Designing a minibinder against a DUF1697 domain-containing protein

The target is a DUF1697 domain-containing protein from an Acidobacteriota bacterium.

Target sequence: MPIYVAMLRGINIGPHKRVKMDDLRKSFEGLGFDQVKTYIQSGNVVFKAGKGSSAALGNKIEDRIVSDFGFSASVIVRTSAELGEIVAANPFLKQRGIDLEKLHVTFLSEIPAAPALKRLAEFTVAPDQSRCVGRDIFLHLPNGFSGSSLWKVPWEKALAVVTTTRNWRTVNAIHQMCLDCK

Starting binder sequence: GNETYKKLMELAYLVFEVDIPESEALEMLKKLKPYISDEFYEEVKELLEKAYINSGYVDELYDALEKYGREN

The predicted pose of the binder on its target:
């Protein structure tokens, strides 16, 4: 059975949309997923399931969140193999003196259209850098997110796809968790 | 005050929805230190550090921030 990660968005915003990771794990187990493990506060769930499309798994999880918690959240699913490709492909790792703590990945539900890629370039203001590779946007933010305008951009509206962002340490950690699954 | 509360909620958003690294979260909190009590600073710092290890502290962090917002 393949190994997946689900990355959730909109589950810990303010007092009315909070999901405890133990409850999230139980919801995934209730869907019949195996070896369910959560990673830290940002809604990352590694699990085993039967072969299926990432979109179909995402929809199944989103519906379960509505059922169990009473609100909607966005879910992006990647396979362990896709995460491995992302870890290997980060273009900013080749930059001299790169600070790994300044790297992030924005995961997308779909490959963005050319107009969306132009908008990404327009709202990525120096010294920030972005590079879209397939369904993944690699970010290098030398001043962090707090020193960037990017977190205030309405990403989903601007790119016309679902988005969620993880720091580079998180990306590597969830990939390693996938590799540790048997 | 109201502006400090807004920055604390911004910090929580960046931690939980944007997934900024712990080092950045602690730097942002340190910049708020002159505007909050030493006791509250240490409380939030501890809750942030625990949240990066154990997701169970998300509720406790938000509860502390909301209490601050009600009282200031």
């Amino acid at each position: 059975m393949p190994i997946y990660v689900a990355m959730l968005r909109g589950i810990n915003i303010g007092p009315h949309k909070r999901v405890k990771m133990d409850d999230l794990r139980k919801s995934f187990e209730g869907l019949g997923f195996d070896q369910v493990k959560t990673y830290i506060q940002s809604g990352n769930v590694v699990f085993k399931a039967g072969k299926g499309s990432s979109a179909a798994l995402g929809n199944k999880i989103e519906d379960r969140i509505v059922s169990d918690f009473g609100f909607s959240a966005s879910v992006i699913v990647r396979t362990s193999a896709e995460l491995g490709e992302i870890v290997a492909a980060n273009p900013f790792l080749k930059q001299r003196g790169i600070d790994l703590e300044k790297l992030h990945v924005t995961f997308l539900s779909e490959i963005p259209a050319a107009p969306a890629l132009k908008r990404l370039a327009e709202f990525t203001v120096a010294p920030d850098q972005s590079r879209c590779v397939g369904r993944d946007i690699f970010l290098h933010l030398p001043n962090g997110f707090s020193g960037s305008s990017l977190w205030k951009v309405p990403w989903e509206k601007a790119l016309a796809v679902v988005t969620t962002t993880r720091n580079w340490r998180t990306v590597n950690a969830i990939h390693q968790m996938c590799l540790d699954c048997k | 005050g109201n502006e400090t509360y807004k920055k604390l909620m911004e910090l929580a958003y960046l931690v939980f929805e944007v997934d900024i690294p712990e080092s950045e979260a602690l730097e942002m909190l340190k910049k708020l230190k002159p505007y909050i009590s030493d006791e509250f600073y240490e409380e939030v710092k501890e809750l942030l550090e625990k949240a990066y290890i154990n997701s169970g502290y998300v509720d406790e962090l938000y509860d502390a921030l909301e209490k601050y917002g009600r009282e200031n």

All structures here are computed, and every statement about binding is a prediction from a modeled interface rather than a measurement.

In round 1, the binder variant Glu10Gln + Leu14Tyr shows reduced predicted binding. Both original residues lie in the binder's first helix and pack against target Trp151, and neither replacement keeps a steady contact. Binder Tyr13 loses the same tryptophan, and binder Met28 and Val58 also lose packing. The pair appears to disturb the cluster around Trp151, so the starting design remains the parent sequence.

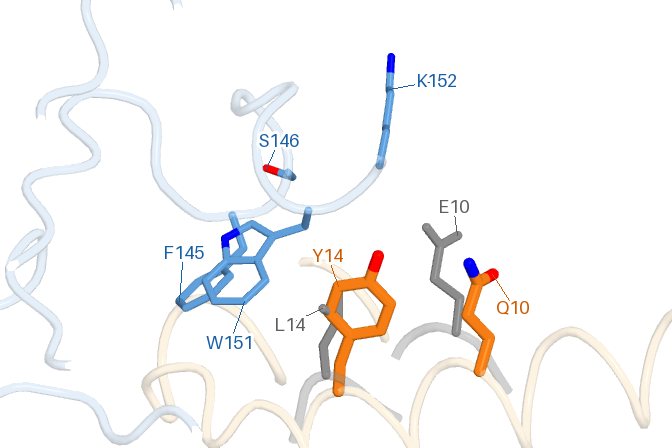
Binder changes Leu14Tyr and Glu10Gln near target Phe145, Ser146, Trp151 and Lys152, with old side chains gray, new ones orange and target residues blue. Only one of the repeated predictions is pictured each time, with dashes for its possible hydrogen bonds; a bond that most other predictions lack is treated as absent in the text.

In round 2, when Leu14Tyr + Ser23Asp is introduced into the parent sequence, predicted binding declines sharply. The model can no longer place the binder reliably. Binder Ser23, in the second helix, normally hydrogen bonds to target Glu101, and an aspartate would bring like charges together. That repulsion may compound a poor fit of tyrosine at position 14.

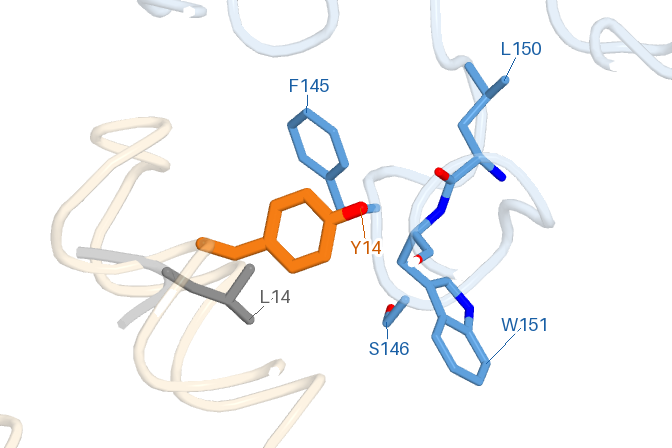
Leu14Tyr beside target Phe145, Ser146, Leu150 and Trp151.

Under Glu24Trp + Tyr62Ser, in round 3, the computed affinity moves far downward, and no dependable complex emerges. In the parent sequence, binder Glu24 hydrogen bonds to the backbone of target Phe145 and Ser146 and to the Ser146 side chain. Binder Tyr62, in the fourth helix, bonds to the backbone of target Asn12 and packs against Asn12, Gly14 and Arg18. Tryptophan cannot mimic a carboxylate, nor serine a long aromatic side chain, so either loss could be responsible.

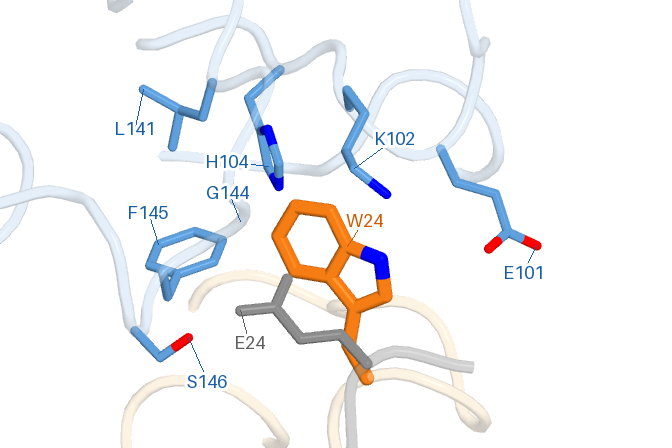
Glu24Trp among target Glu101, His104, Gly144, Phe145 and Ser146.

The Glu17Tyr + Glu24Trp variant of round 4 shows greatly reduced predicted binding, again without a settled position on the target. It replaces binder Glu17, which hydrogen bonds to the backbone of target Gly10 and Ile11 and packs against Ile13. Because Glu24Trp is shared with the previous round, suspicion falls on the tryptophan, and little can be concluded about tyrosine at position 17.

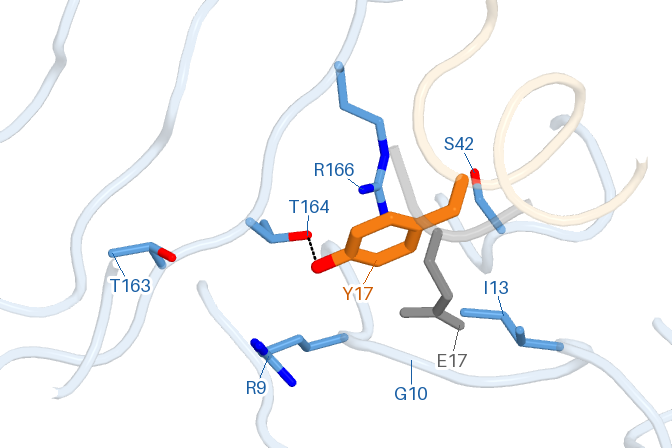
Glu17Tyr near target Arg9, Gly10, Ile13 and Arg166.

When round 5 introduces Glu10Tyr + Asp19Asn, modeled binding declines steeply. Binder Tyr10 still packs on target Trp151, but binder Tyr13 and Leu14 no longer do. Binder Asp19, in the loop after the first helix, normally packs against target Ser42 and Arg166 and hydrogen bonds to Asn167 and Thr170. Asparagine shifts toward target Ile40 and keeps only part of that network, suggesting that the site prefers a carboxylate. Binder Glu17 gains a salt bridge to target Arg166, but this does not rescue the variant.

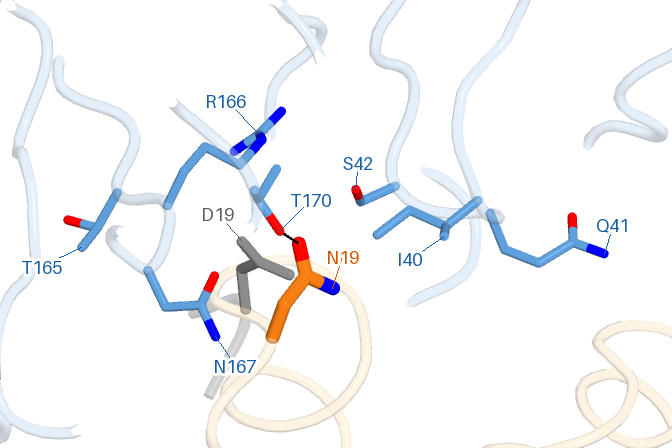
Asp19Asn among target Ile40, Ser42, Arg166, Asn167 and Thr170.

Under Glu24Gln + Ala51Asp, in round 6, the expected affinity moves downward. Binder Gln24 hydrogen bonds to the backbone of target Glu101 and Phe145 but gives up the glutamate's bonds to Ser146. An amide has the same reach as the carboxylate, yet trades an acceptor for a donor, which could explain the switch. In the binder's third helix, Ala51 only grazes target Gln41, and aspartate finds no lasting partner.

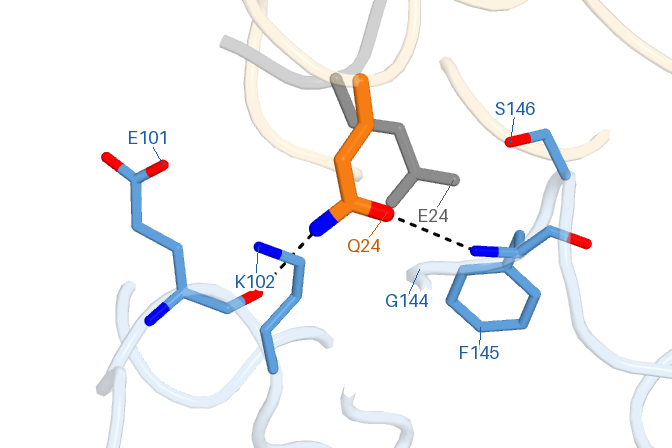
Glu24Gln beside target Glu101, Gly144, Phe145 and Ser146.

The Val18Pro + Tyr62Met variant of round 7 shows much weaker predicted binding. Binder Pro18 keeps the valine's packing on target Phe145 and adds Thr165, but proline lacks a backbone NH and may distort the end of the first helix. Binder Met62 still lies against target Gly14 and Arg18, while losing both the packing and the hydrogen bond that tyrosine makes with Asn12.

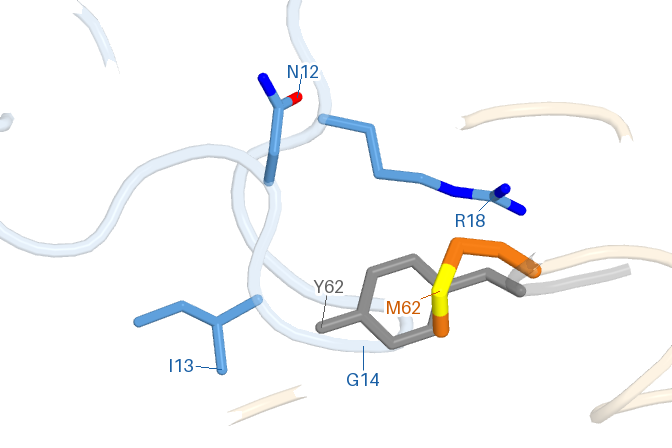
Tyr62Met against target Asn12, Ile13, Gly14 and Arg18.

When Glu17Phe + Ser55Asp is introduced in round 8, predicted binding improves. Binder Phe17 exchanges the glutamate's hydrogen bonds for packing against target Arg9 and Gly10, and keeps Ile13. A flat ring can cover such a loop without the cost of burying a charge. In a binder loop, Ser55 packs on target Met21 and Ile40, whereas Asp55 packs on Lys20 and Met21 and bonds to the Met21 backbone, with the lysine's charge plausibly helping. Either change may supply the gain, and both enter the parent sequence.

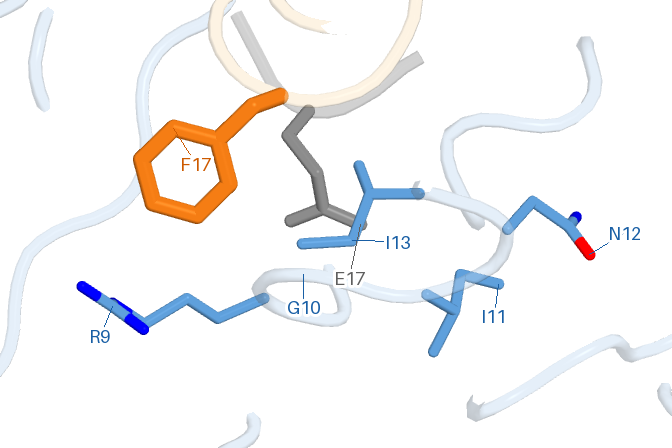
Edit Glu17Phe along target Arg9, Gly10, Ile11, Asn12 and Ile13.

Under Phe17Ala + Ala51Pro, in round 9, the computed affinity hardly moves. Binder Ala17 retains only target Ile13, and Pro51 cannot keep the backbone hydrogen bond that Ala51 now makes to target Gln41. Meanwhile, binder Tyr52 gains packing on target Tyr39 and Ile40, and binder Asp55 bonds to the backbone of target Asp22. These gains may offset the losses, or the ring at position 17 may matter little. The parent sequence is kept.

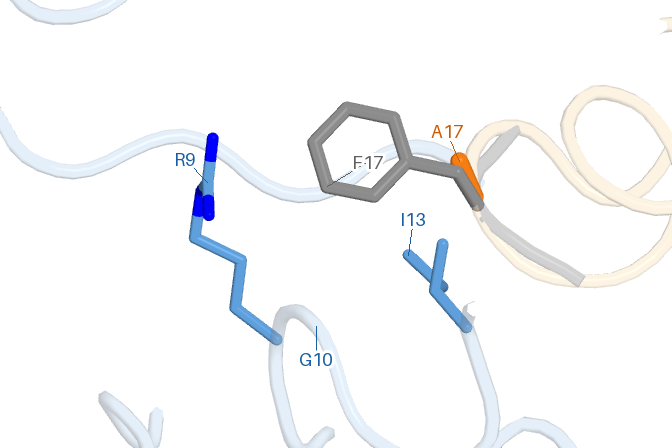
Phe17Ala beside target Arg9, Gly10 and Ile13.

The Leu14Ala + Ile20Val variant of round 10 shows sharply reduced predicted binding. Binder Ala14 still touches target Trp151 but no longer reaches Ser146, and binder Glu10 loses the tryptophan. Binder Ile20, in the loop after the first helix, packs on target Phe145, which valine only brushes. Trimming both side chains probably leaves this aromatic surface poorly covered.

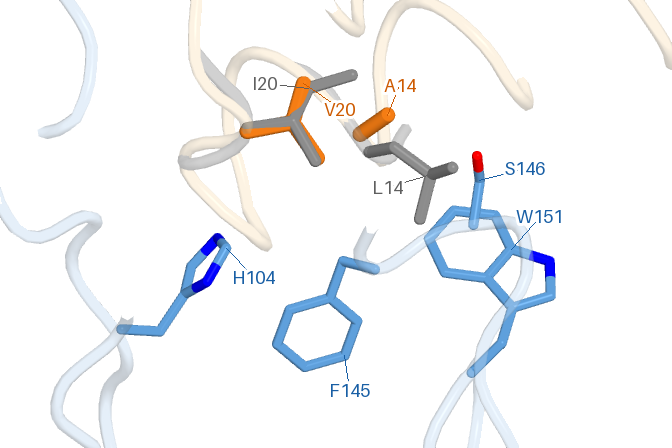
Ile20Val and Leu14Ala near target His104, Phe145, Ser146 and Trp151.

When round 11 introduces Tyr13Phe + Pro21Gln, modeled binding declines severely, and the binder's placement becomes uncertain. The original contacts do not explain this well: binder Tyr13 packs on target Trp151, as phenylalanine might, and binder Pro21 only skims target Glu101, His104 and Asn167. Possibly the proline stiffens the loop that presents binder Asp19 and Ile20.

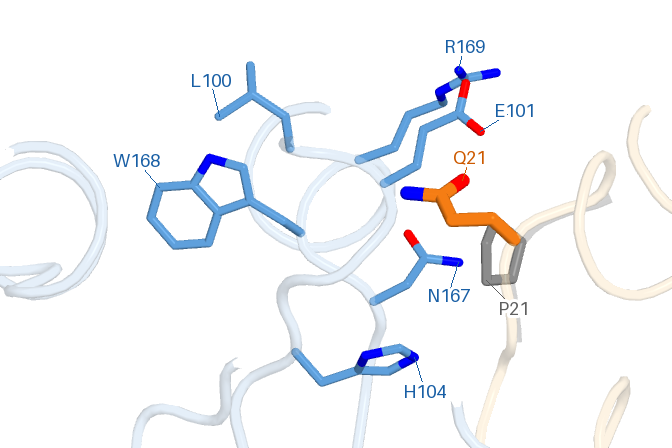
Pro21Gln near target Glu101, His104, Asn167 and Trp168.

Under Phe16Ile + Asp19Glu, in round 12, the expected affinity moves far downward, with no reliable binding arrangement. Binder Phe16, in the first helix, packs against target Asn12 and Gln41, and branched isoleucine offers a less extended surface. Glutamate preserves the charge of binder Asp19, but its extra length may misalign the bonds to target Asn167 and Thr170.

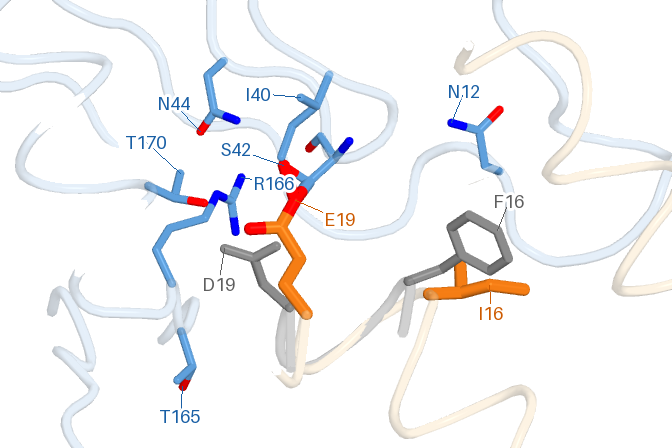
Asp19Glu and Phe16Ile near target Asn12, Ser42, Arg166 and Thr170.

The Glu24His + Ala51Leu variant of round 13 shows greatly reduced predicted binding and cannot be positioned with confidence. Histidine is unlikely to reproduce the bonds from binder Glu24 to target Phe145 and Ser146. Leucine also adds bulk where the backbone of binder Ala51 approaches target Gln41, so crowding may contribute.

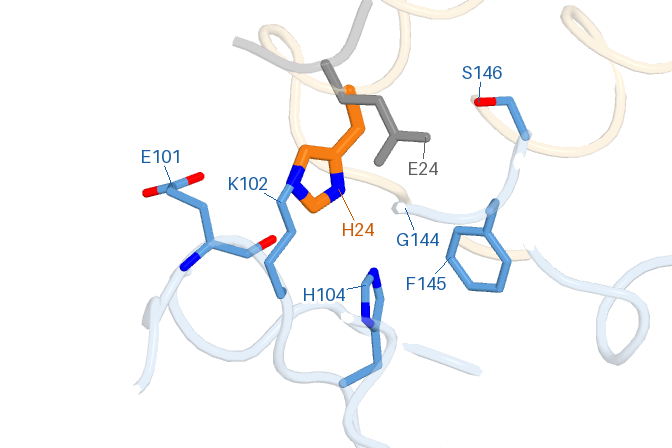
Glu24His among target Glu101, His104, Gly144, Phe145 and Ser146.

When Glu22Gln + Glu24Asp is introduced in round 14, predicted binding declines steeply, and the complex is again ill defined. Binder Glu22, in the second helix, has no persistent contact with the target, which makes position 24 the likelier cause. Aspartate has the same charge as glutamate but may be too short to reach target Phe145 and Ser146.

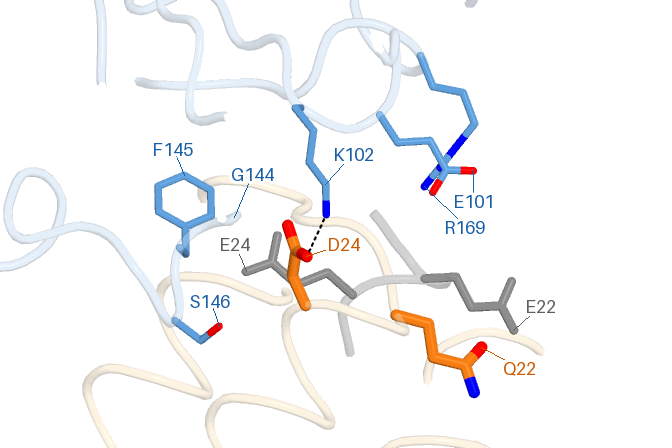
Glu24Asp and Glu22Gln near target Glu101, Phe145, Ser146 and Arg169.

Under Val18Phe + Ile53Thr, in round 15, the computed affinity moves upward. Binder Val18 packs on target Phe145 and Thr165, and phenylalanine keeps both while extending to Trp151 and Trp155, apparently filling an aromatic hollow. In the loop after the binder's third helix, Ile53 has no steady contact, whereas the backbone of Thr53 hydrogen bonds to target Gln41. Binder Asn54 also gains a bond to the backbone of target Ile40, although binder Asp55 leaves target Met21. Both sites may contribute, and both changes join the parent sequence.

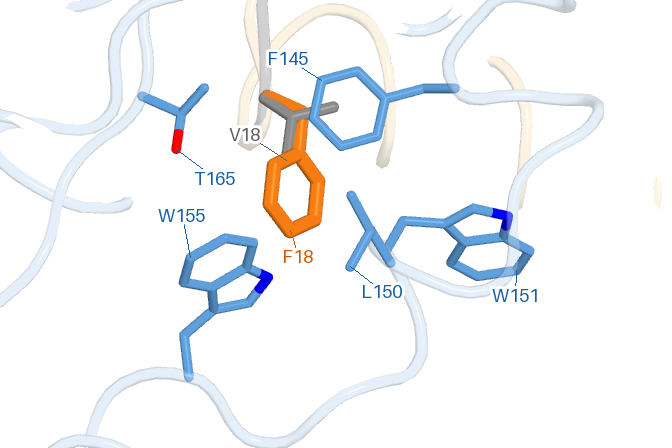
Val18Phe among target Phe145, Leu150, Trp151, Trp155 and Thr165.

The Glu24Gln + Asp55Ser variant of round 16 shows reduced predicted binding. As before, binder Gln24 turns toward the backbone of target Glu101 and loses Ser146. Binder Asp55 now only grazes target Gln41, and serine restores contact with target Met21. However, the new hydrogen bonds from binder Thr53 and Asn54 disappear, as does a salt bridge between binder Asp59 and target Lys20. Position 55 may therefore help shape its loop.

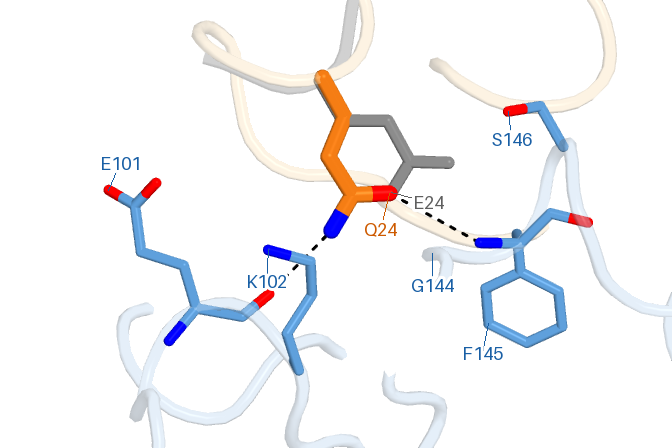
Glu24Gln next to target Glu101, Lys102, Gly144, Phe145 and Ser146.

When round 17 introduces Phe16Ile + Phe18Ser, modeled binding declines sharply. Binder Ile16 keeps target Asn12 but exchanges Gln41 for Ile13. Binder Ser18 retains only target Phe145, leaving Trp151, Trp155 and Thr165, and binder Asp59 again loses target Lys20. A small polar residue seems ill suited to the aromatic hollow, though the isoleucine may share responsibility.

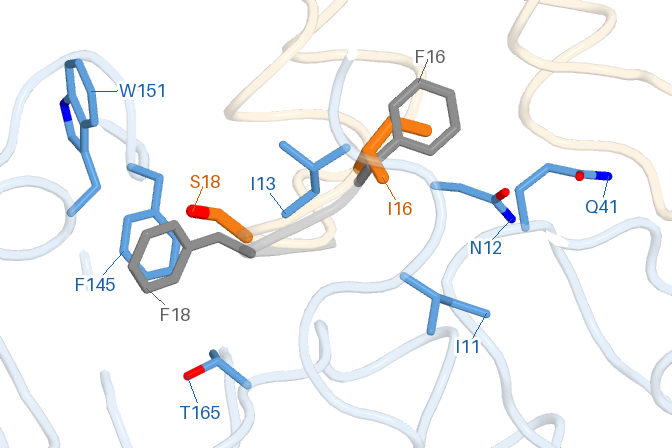
Phe18Ser and Phe16Ile near target Asn12, Gln41, Phe145, Trp151 and Thr165.

The best design overall is the parent sequence from round 15, which carries Glu17Phe + Val18Phe + Ile53Thr + Ser55Asp. It has a confidently modeled interface and is predicted to bind far better than the starting design.

Final binder sequence: GNETYKKLMELAYLVFFFDIPESEALEMLKKLKPYISDEFYEEVKELLEKAYTNDGYVDELYDALEKYGREN

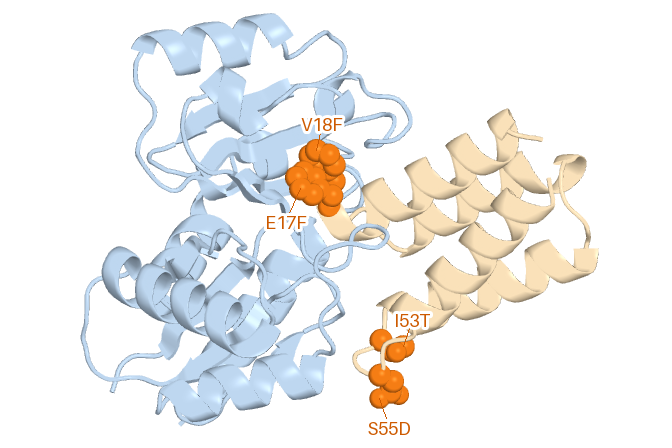
The final complex, with the target pale blue, the binder pale orange and side chains that differ from the start as orange spheres.

Because the changes come in pairs, preferences at single positions remain inferences. The predictions favor full coverage of the target's aromatic surface around Phe145, Trp151 and Trp155, with a large ring at binder position 18, leucine at 14 and isoleucine at 20, flanked by Glu10 and Tyr13. They also favor carboxylates of particular lengths: binder Asp19 for target Asn167 and Thr170, and binder Glu24 for target Phe145 and Ser146.

Along the target loop from Arg9 to Arg18, the favored design places binder Phe16, Phe17 and Tyr62, although position 17 may tolerate a small nonpolar residue. Binder Asp59 complements target Arg18 and Lys20, while the binder loop containing Thr53, Asn54 and Asp55 supplies hydrogen bonds to the target strand around Ile40. The predictions argue against shrinking the hydrophobic side chains at binder positions 14, 18 and 20, placing tyrosine at 14, removing the rings at 16 and 62, or putting an acid opposite target Glu101. Above all, they favor leaving binder Asp19 and Glu24 intact, since every variant that alters either, however conservatively, is predicted to bind less well.